Engineer: The target is a GntR family transcriptional regulator from Paratractidigestivibacter faecalis, or perhaps one domain of it: MLILLLSFAPAPLRGRWNRPKSGPFAVEYVYIPIDLAAGFKYEDATGSIIKFASDKLGLKVSSIHKSVRAAMPTTEERARLQISFGQPLLEMERVAFLADGRPYEYALTRYRGDKFEYRAIDNL

The starting minibinder is: MKKKDYLVLVLVFYPVDGGKIYVEVYVDFDDDEFHVPVEVDGKDDDSVRNKVLEKVLEKLKEKKK

Predicted structure:
């Protein structure tokens, strides 16, 4: 069973943007083909994109391909994550595919390496 | 002609009380950039992502009216 945890929950302070004092823990870049997004946009403002693809387009999610690697932050990422150049990131890349083989979502998440770990447990 | 056009999001994740996650969402669509703050229950990656996308699509629908 492969587990990636996003539920780290330090005690944050509420602000205008709900930005906690302890700072951000990740930045993510998401790309969805406009053809799929346009179909989602015109009728359904409240559904899951996976459920929308299944319910409205008759498409099923087939697979999610994940890669994990070390990365160094860009200048913009250092500002967004409140870190210095020397602080590494844990990068998760995922591509989700529909059953007909089309990619419907590309996501690249970069976690602060001091706030996140990737854990996996193999039961034998 | 629109083969490479994508809905592009940049999400910045902050932890908040009660196991929730605050997400700053920056949307790059049709040469517009706008900001959508979202607070979600952070139980798993897919749940968080889907809630964020839901809020983004609601906002995009409002902008087109």
């Amino acid at each position: 069973m492969l587990i990636l945890l996003l539920s780290f929950a330090p005690a944050p302070l509420r602000g205008r943007w709900n930005r906690p004092k302890s700072g951000p823990f990740a930045v993510e870049y998401v790309y969805i083909p406009i053809d799929l997004a346009a179909g989602f946009k015109y009728e359904d403002a409240t559904g899951s994109i996976i459920k929308f693809a299944s319910d409205k387009l008759g498409l099923k999610v087939s697979s999610i391909h994940k890669s994990v690697r070390a990365a160094m932050p860009t200048t913009e990422e250092r500002a967004r994550l409140q870190i210095s150049f020397g602080q590494p990131l844990l990068e998760m890349e995922r591509v989700a595919f529909l059953a007909d083989g089309r990619p419907y979502e590309y996501a690249l998440t970069r976690y602060r390496g001091d706030k996140f770990e990737y854990r996996a447990i193999d039961n034998l | 002609m629109k083969k490479k056009d994508y809905l592009v999001l940049v999400l910045v994740f902050y932890p908040v009380d009660g196991g929730k996650i605050y997400v700053e969402v920056y949307v790059d669509f049709d040469d517009d950039e706008f900001h959508v703050p979202v607070e979600v229950d952070g139980k798993d990656d897919d749940s968080v992502r889907n809630k964020v996308l839901e809020k983004v699509l609601e906002k995009l629908k409002e902008k087109k009216k």

Analyst: Every structure and binding outcome here is a computed prediction, not a laboratory measurement.

Engineer: With the starting binder as our template, what do F13L and K64E do?

Analyst: Phe13, on the binder's first strand, pairs its backbone with target Phe25 and Ala26 and packs against them and Glu28. Helix residue Lys64 lies against the like-charged target Lys41. Predicted affinity is essentially unchanged, so the template stays. Leucine keeps the pairing but lets go of Glu28, suggesting the ring is dispensable. Glu64 finds no steady partner.

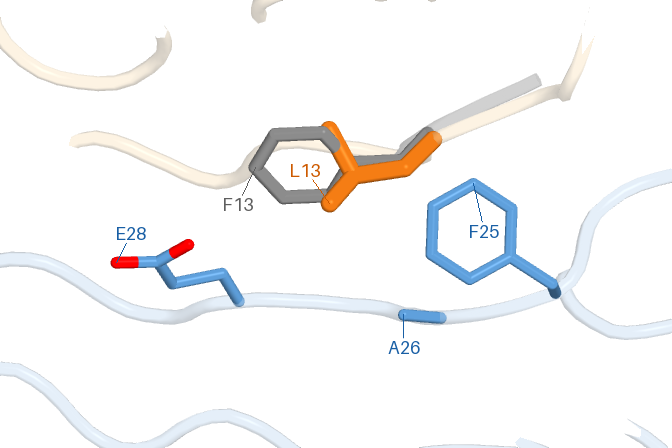
F13L beside target Phe25, Ala26 and Glu28, with the old side chain gray, the new one orange and target residues blue. Only one of the repeated predictions is pictured each time, with dashes for its possible hydrogen bonds; only those that persist from model to model count as bonds in the text.

Engineer: What about K64E with F29Y, K51Q and E54Q?

Analyst: Phe29, on the binder's second strand, rests on target Ile34 and Lys41. In the helix, Glu54 grazes target Ala45 and Gly47, while Lys51 has no steady contact. This mutant comes out ahead in the prediction and becomes the template. The pose shifts, Tyr29 keeps Ile34, and Glu64 now forms a salt bridge with Lys41. Turning repulsion into attraction plausibly helps, but K64E brought no gain in the previous mutant, so credit belongs to the group.

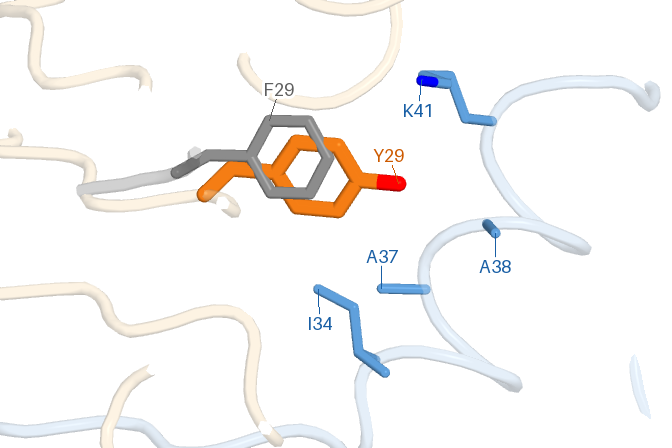
F29Y with target Ile34, Ala37, Ala38 and Lys41.

Engineer: And V8F, P15I, I21E and K61V?

Analyst: The binder's Val8 packs on target Tyr31, Pro15 and Ile21 both meet target Phe25, and Lys61 brushes the helix around target Lys41. Predicted affinity is far lower. Phe8 adds target Tyr29, but Glu21 hardly reaches Phe25, and in the shifted pose the binder's Arg49 loses its salt bridge to target Glu105. Putting a charge beside an aromatic ring may be part of the cost.

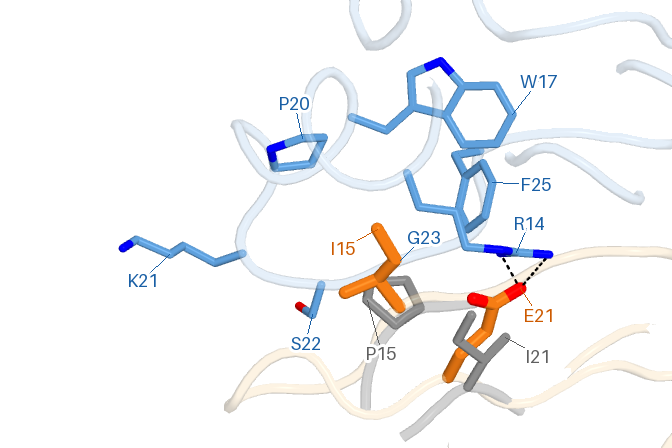
P15I and I21E near target Ser22, Gly23 and Phe25, with the old binder laid onto the new pose.

Engineer: How do L7A and E33V fare?

Analyst: The binder's Leu7 pairs its backbone with target Ile32 and packs on Ile32 and Ala37; Glu33 has no lasting contact. The mutant falls behind in the prediction. Ala7 keeps the hydrogen bonding but not the packing, and the binder's Tyr6 slips off target Ile32 and Pro33. Alanine is probably too small for this hydrophobic patch.

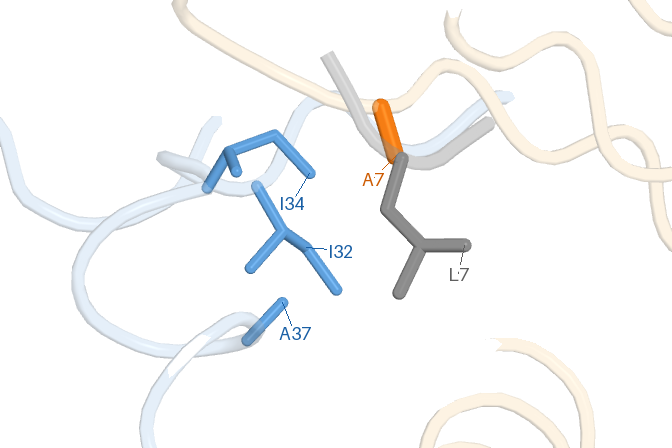
L7A with target Ile32, Ile34 and Ala37.

Engineer: Suppose we make E39Q and Q54N.

Analyst: The binder's Glu39 just reaches target Asn18, and Gln54 just reaches target Ser48. The pair lowers predicted affinity. Asn54 settles on target Ala45, but the pose moves and the binder's Glu64 loses its bridge to target Lys41, which may outweigh that gain.

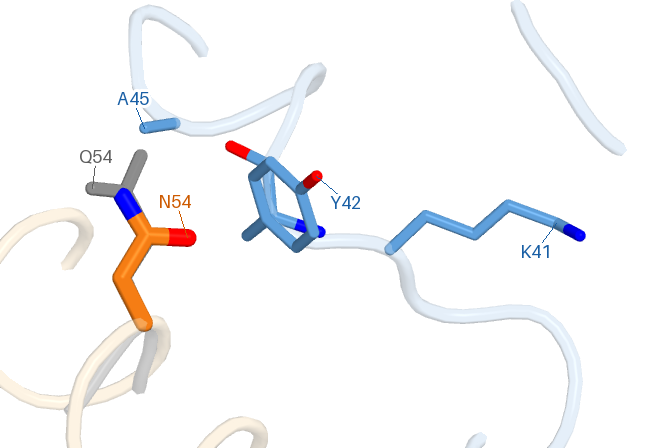
Q54N near target Lys41, Tyr42 and Ala45, with the old binder laid onto the new pose.

Engineer: What happens with L11F and V27I?

Analyst: The binder's Leu11 pairs with and packs on target Glu28, while Val27 makes no steady contact. The prediction puts this mutant behind. Phe11 adds packing on target Val30, yet the pose shifts and the bridge to target Lys41 breaks again. The extra bulk may push the binder out of place.

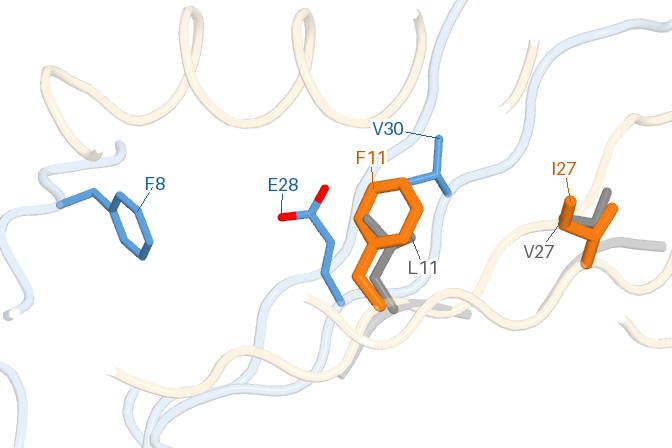
L11F and V27I with target Phe8, Glu28 and Val30.

Engineer: How about K4Q, E33K, E39D and L60K?

Analyst: These binder positions are peripheral: Lys4 skims target Ile34, Glu39 skims Asn18, Leu60 skims Lys41, and Glu33 stays clear. Predicted affinity drops. The pose shifts, and neither Asp39 nor Lys60 holds a contact. Positive charge near target Lys41 could be unfavorable, but the contacts offer no firm explanation.

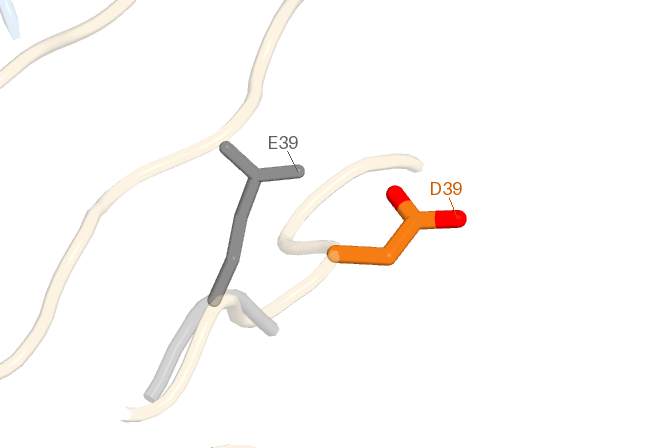
E39D, with the old binder laid onto the new pose and no target residue close enough to draw.

Engineer: What of D46E, Q54H, E58N and K61Y?

Analyst: All lie in the binder's helix. Asp46 lightly touches target Arg94, Gln54 Ser48, and Lys61 the Lys41 region; Glu58 has no steady partner. This set comes out behind in the prediction. His54 packs on target Ala45 and Tyr61 on Lys41 in a shifted pose, so the new contacts don't explain the loss.

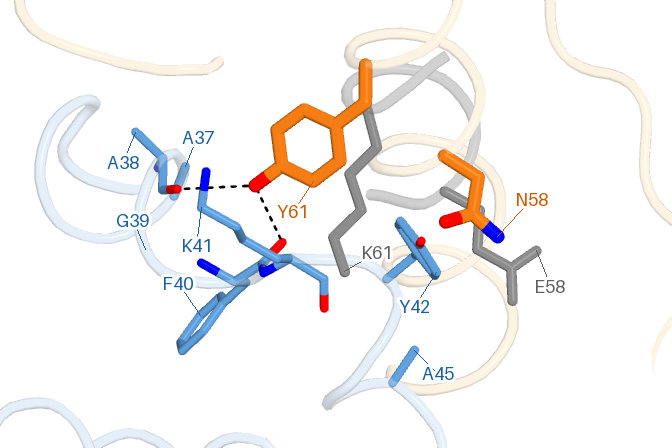
K61Y and E58N near target Phe40, Lys41, Tyr42 and Ala45.

Engineer: And K61Y with E24D, V27I and L60E?

Analyst: The binder's Glu24 and Val27 hold no steady contacts, while Leu60 and Lys61 graze target Lys41. Predicted affinity is lower than the template's. Asp24 bridges to target Arg19, Ile27 meets target Phe8, and Glu60 meets target Leu5, but the binder's Leu7 stops packing on target Ile32. The shifted pose seems to trade established packing for less useful contacts.

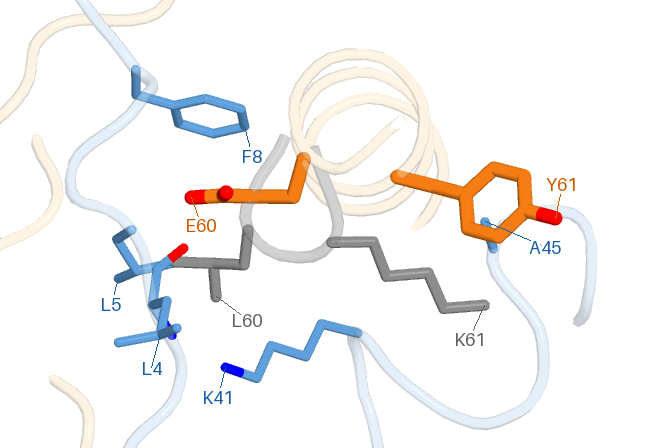
K61Y and L60E near target Leu5, Phe8 and Lys41, with the old binder laid onto the new pose.

Engineer: What do L11E and V12D do?

Analyst: Both sit in the binder's pairing strand, Leu11 against target Glu28, and Val12 loosely by target Pro24, Ala26, Val27 and Arg80. The mutant comes out far behind in the prediction, with no reliable pose to read contacts from. Glu11 would face a like charge, and aspartate generally suits strands poorly, so either could disrupt the pairing.

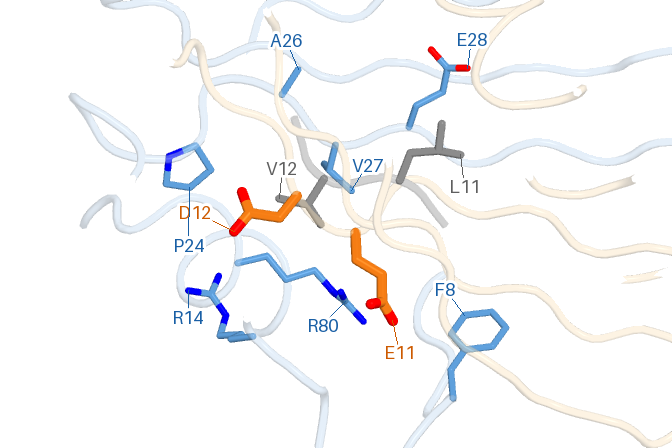
L11E and V12D laid onto the earlier design's pose, near target Ala26, Val27, Glu28 and Arg80.

Engineer: What if F13L comes with Y26E?

Analyst: The binder's Phe13 still packs on target Phe25, Ala26 and Glu28, and Tyr26, on the second strand, only brushes target Arg80. Predicted affinity is higher, and this becomes the template. The pose shifts, Glu26 forms a salt bridge with Arg80, and the binder's Val12 packs on that arginine too. Leu13 again gives up Glu28. Since F13L was part of a neutral mutant earlier, the new charge pair is the likelier cause, though it isn't isolated.

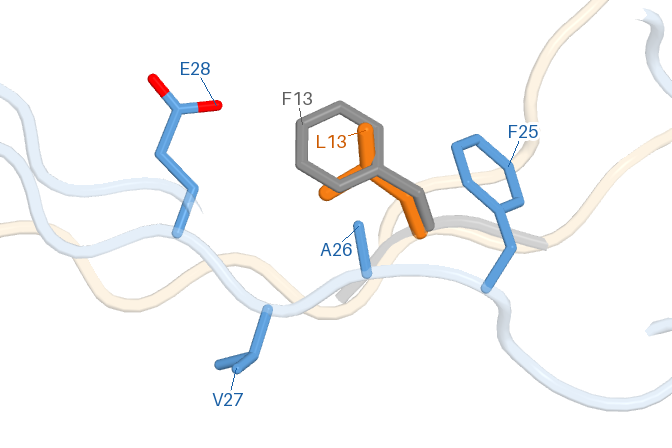
F13L with target Phe25, Ala26, Val27 and Glu28.

Engineer: How do V10A and E24R compare with that?

Analyst: The binder's Val10 packs on target Tyr29, and Glu24 has no steady partner. Predicted affinity falls sharply. Ala10 still touches Tyr29 and Arg24 finds no partner, so the contacts say little. Alanine may weaken the strand, or arginine may be repelled by target Arg19 and Arg80.

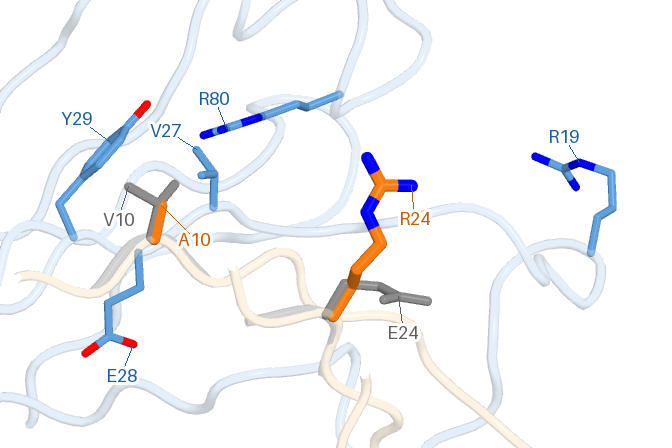
V10A and E24R near target Arg19, Tyr29 and Arg80.

Engineer: And V36L with K55A?

Analyst: Neither Val36, on the binder's third strand, nor Lys55, in its helix, steadily touches the target. The mutant comes out level in the prediction, and the template stays. The replacements make no contact either, which probably explains the tolerance.

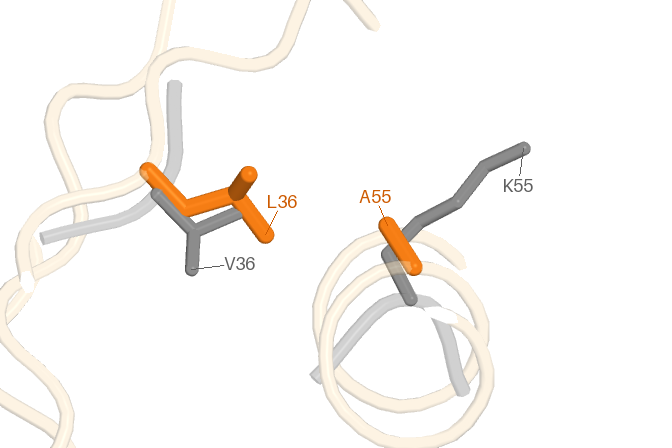
V36L and K55A, with no target residue close enough to draw.

Engineer: What about Y6R, V8A, L13V and D46L?

Analyst: The binder's Tyr6 covers target Tyr31, Ile32 and Pro33. Val8 touches Tyr31, Leu13 touches Phe25 and Ala26, and in this template Asp46 bridges to target Arg94. The prediction leaves this mutant far behind. Ala8 and Val13 keep their partners, but Arg6 retains only Tyr31, Leu46 loses the bridge, and the binder's Leu7 comes off Ile32 as the pose shifts. Lost packing and lost charge pairing may both matter.

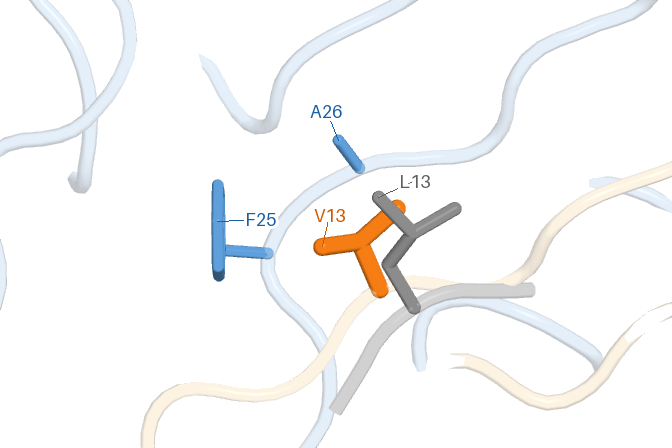
L13V with target Phe25 and Ala26.

Engineer: Suppose we make V8R and K61R.

Analyst: The binder's Val8 rests on target Tyr31, and Lys61 now rests on target Lys41. Predicted affinity is about the same, so neither edit is kept. Both arginines preserve that packing, probably through their long carbon chains. Arg61 also hydrogen-bonds to the backbone of Lys41, without evident benefit.

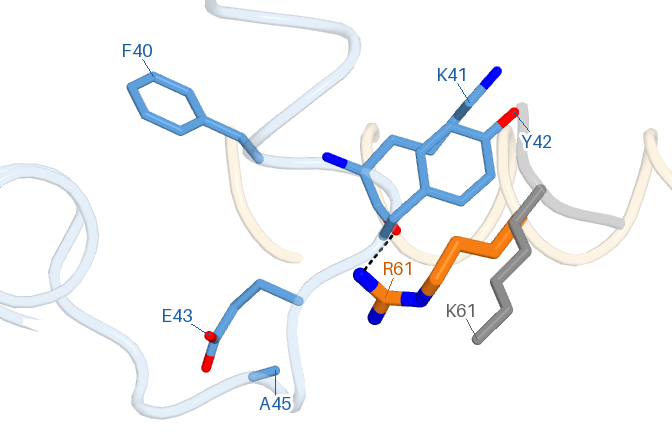
K61R near target Phe40, Lys41 and Tyr42.

Engineer: How do V12E, E26Q, G42Y and N50Y fare?

Analyst: The binder's Val12 and Glu26 share target Arg80, loop residue Gly42 grazes target Phe8, and Asn50 packs on target Ser48. Together the edits lower predicted affinity. Glu12 takes over the Arg80 bridge, and the new tyrosine at 42 reaches target Leu4 and Leu6. However, Tyr50 loses Ser48, and the binder's Glu64 loses a hydrogen bond to target Tyr42. The relocated bridge apparently can't offset the other changes.

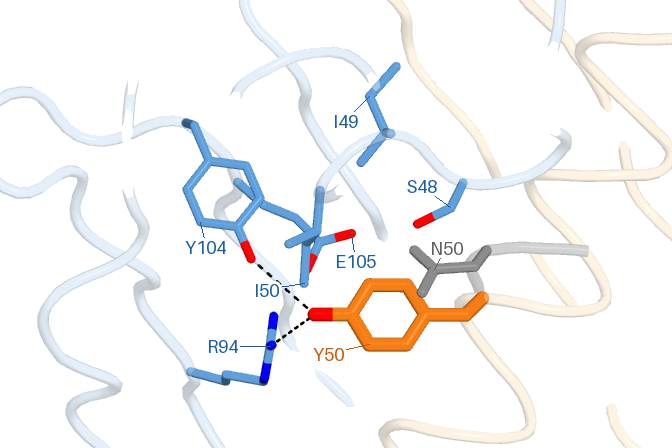
N50Y near target Ser48, Ile49, Arg94 and Glu105.

Engineer: And Q54N with K61F?

Analyst: The binder's Gln54 skims target Ala45 through Gly47, and Lys61 packs on target Lys41. This one lands behind in the prediction. Asn54 meets target Ser48 and Phe61 keeps Lys41, but the pose shifts: the binder's Leu7 leaves target Ile32, Leu60 leaves Lys41, and Glu64 loses its bond to Tyr42. Those indirect losses may be the cost.

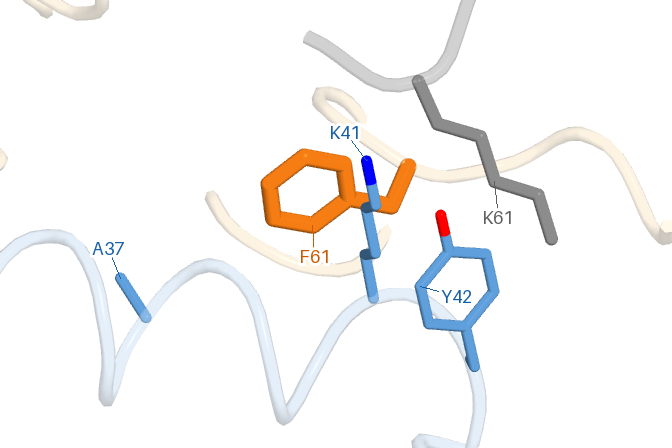
K61F with target Ala37, Lys41 and Tyr42.

Engineer: What happens with L13S and E39Q?

Analyst: The binder's Leu13 pairs with and packs on target Phe25 and Ala26; Glu39 has no steady contact here. Predicted affinity holds about even, and the template stays. Ser13 keeps the backbone bonds and its packing on Phe25, while Gln39 meets target Trp17. Position 13 seems to contribute mainly through its backbone.

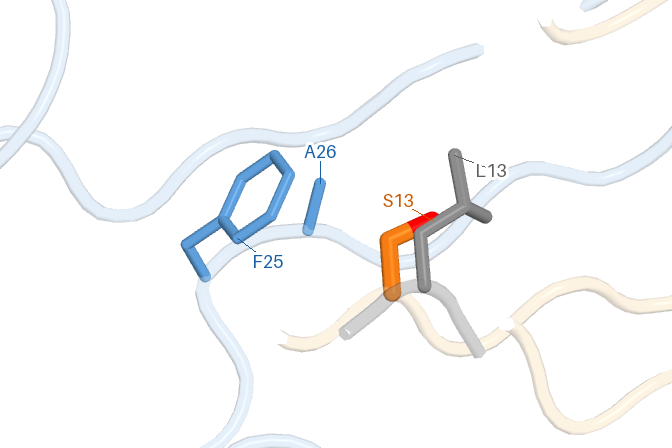
L13S with target Phe25 and Ala26.

Engineer: What about P15I, G19M, R49K and K61D?

Analyst: The binder's Pro15 packs on target Ser22 and Phe25, Gly19 stays clear, and Lys61 meets target Lys41. Arg49 bridges to target Glu28 and packs on Val30 and Ala107, despite nearby Arg94. Predicted affinity is much lower. Lys49 keeps only the unfavorable proximity to Arg94, Asp61 has no partner, and the binder's Leu7 and Leu53 both come off target Ile32 in a shifted pose. Arginine's reach probably matters, although P15I appeared in another large drop too.

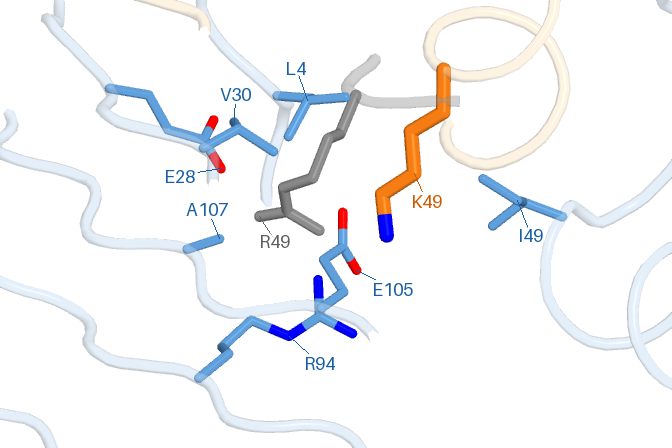
R49K near target Glu28, Val30, Arg94 and Ala107.

Engineer: Which design is best overall?

Analyst: The template carrying F13L, Y26E, F29Y, K51Q, E54Q and K64E. It comes out far ahead of the start in the prediction, with a confidently modelled interface: MKKKDYLVLVLVLYPVDGGKIYVEVEVDYDDDEFHVPVEVDGKDDDSVRNQVLQKVLEKLKEKEK

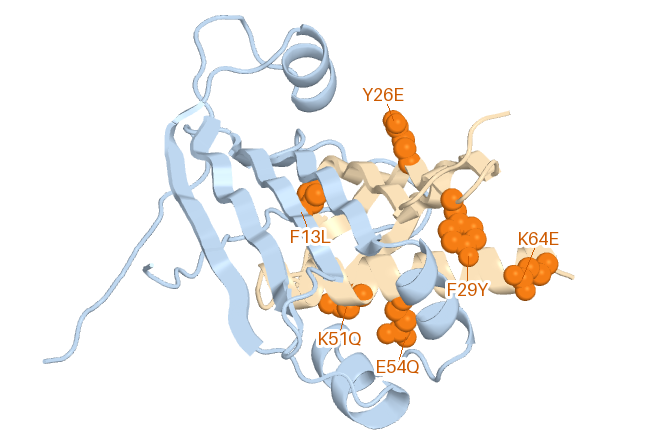
The whole final complex, target pale blue and binder pale orange, with side chains that differ from the start as orange spheres.

Engineer: So what does this target want from a binder?

Analyst: The predictions favor a strand, binder residues 5 to 13, whose backbone pairs along target Phe25 to Ile34. They favor hydrophobic side chains at binder positions 6, 7, 10, 11 and 12, while 8 and 13 tolerate some polar replacements. The binder's Pro15 and Ile21 cover target Phe25, and its Leu53 and Leu57 cover target Ile32, Ile49 and Phe40.

Around that core they favor matched charges: binder Glu26 with target Arg80, Asp46 with Arg94, Arg49 with Glu28, and Glu64 with Lys41.

Most edits came in groups, so the warnings are inferences. The predictions disfavor shrinking binder Leu7 or Val10, putting acids at 11 and 12, replacing Pro15 or Arg49, and placing aromatic rings at 61. New contacts seldom pay when the binder's grip on target Ile32 or Lys41 loosens.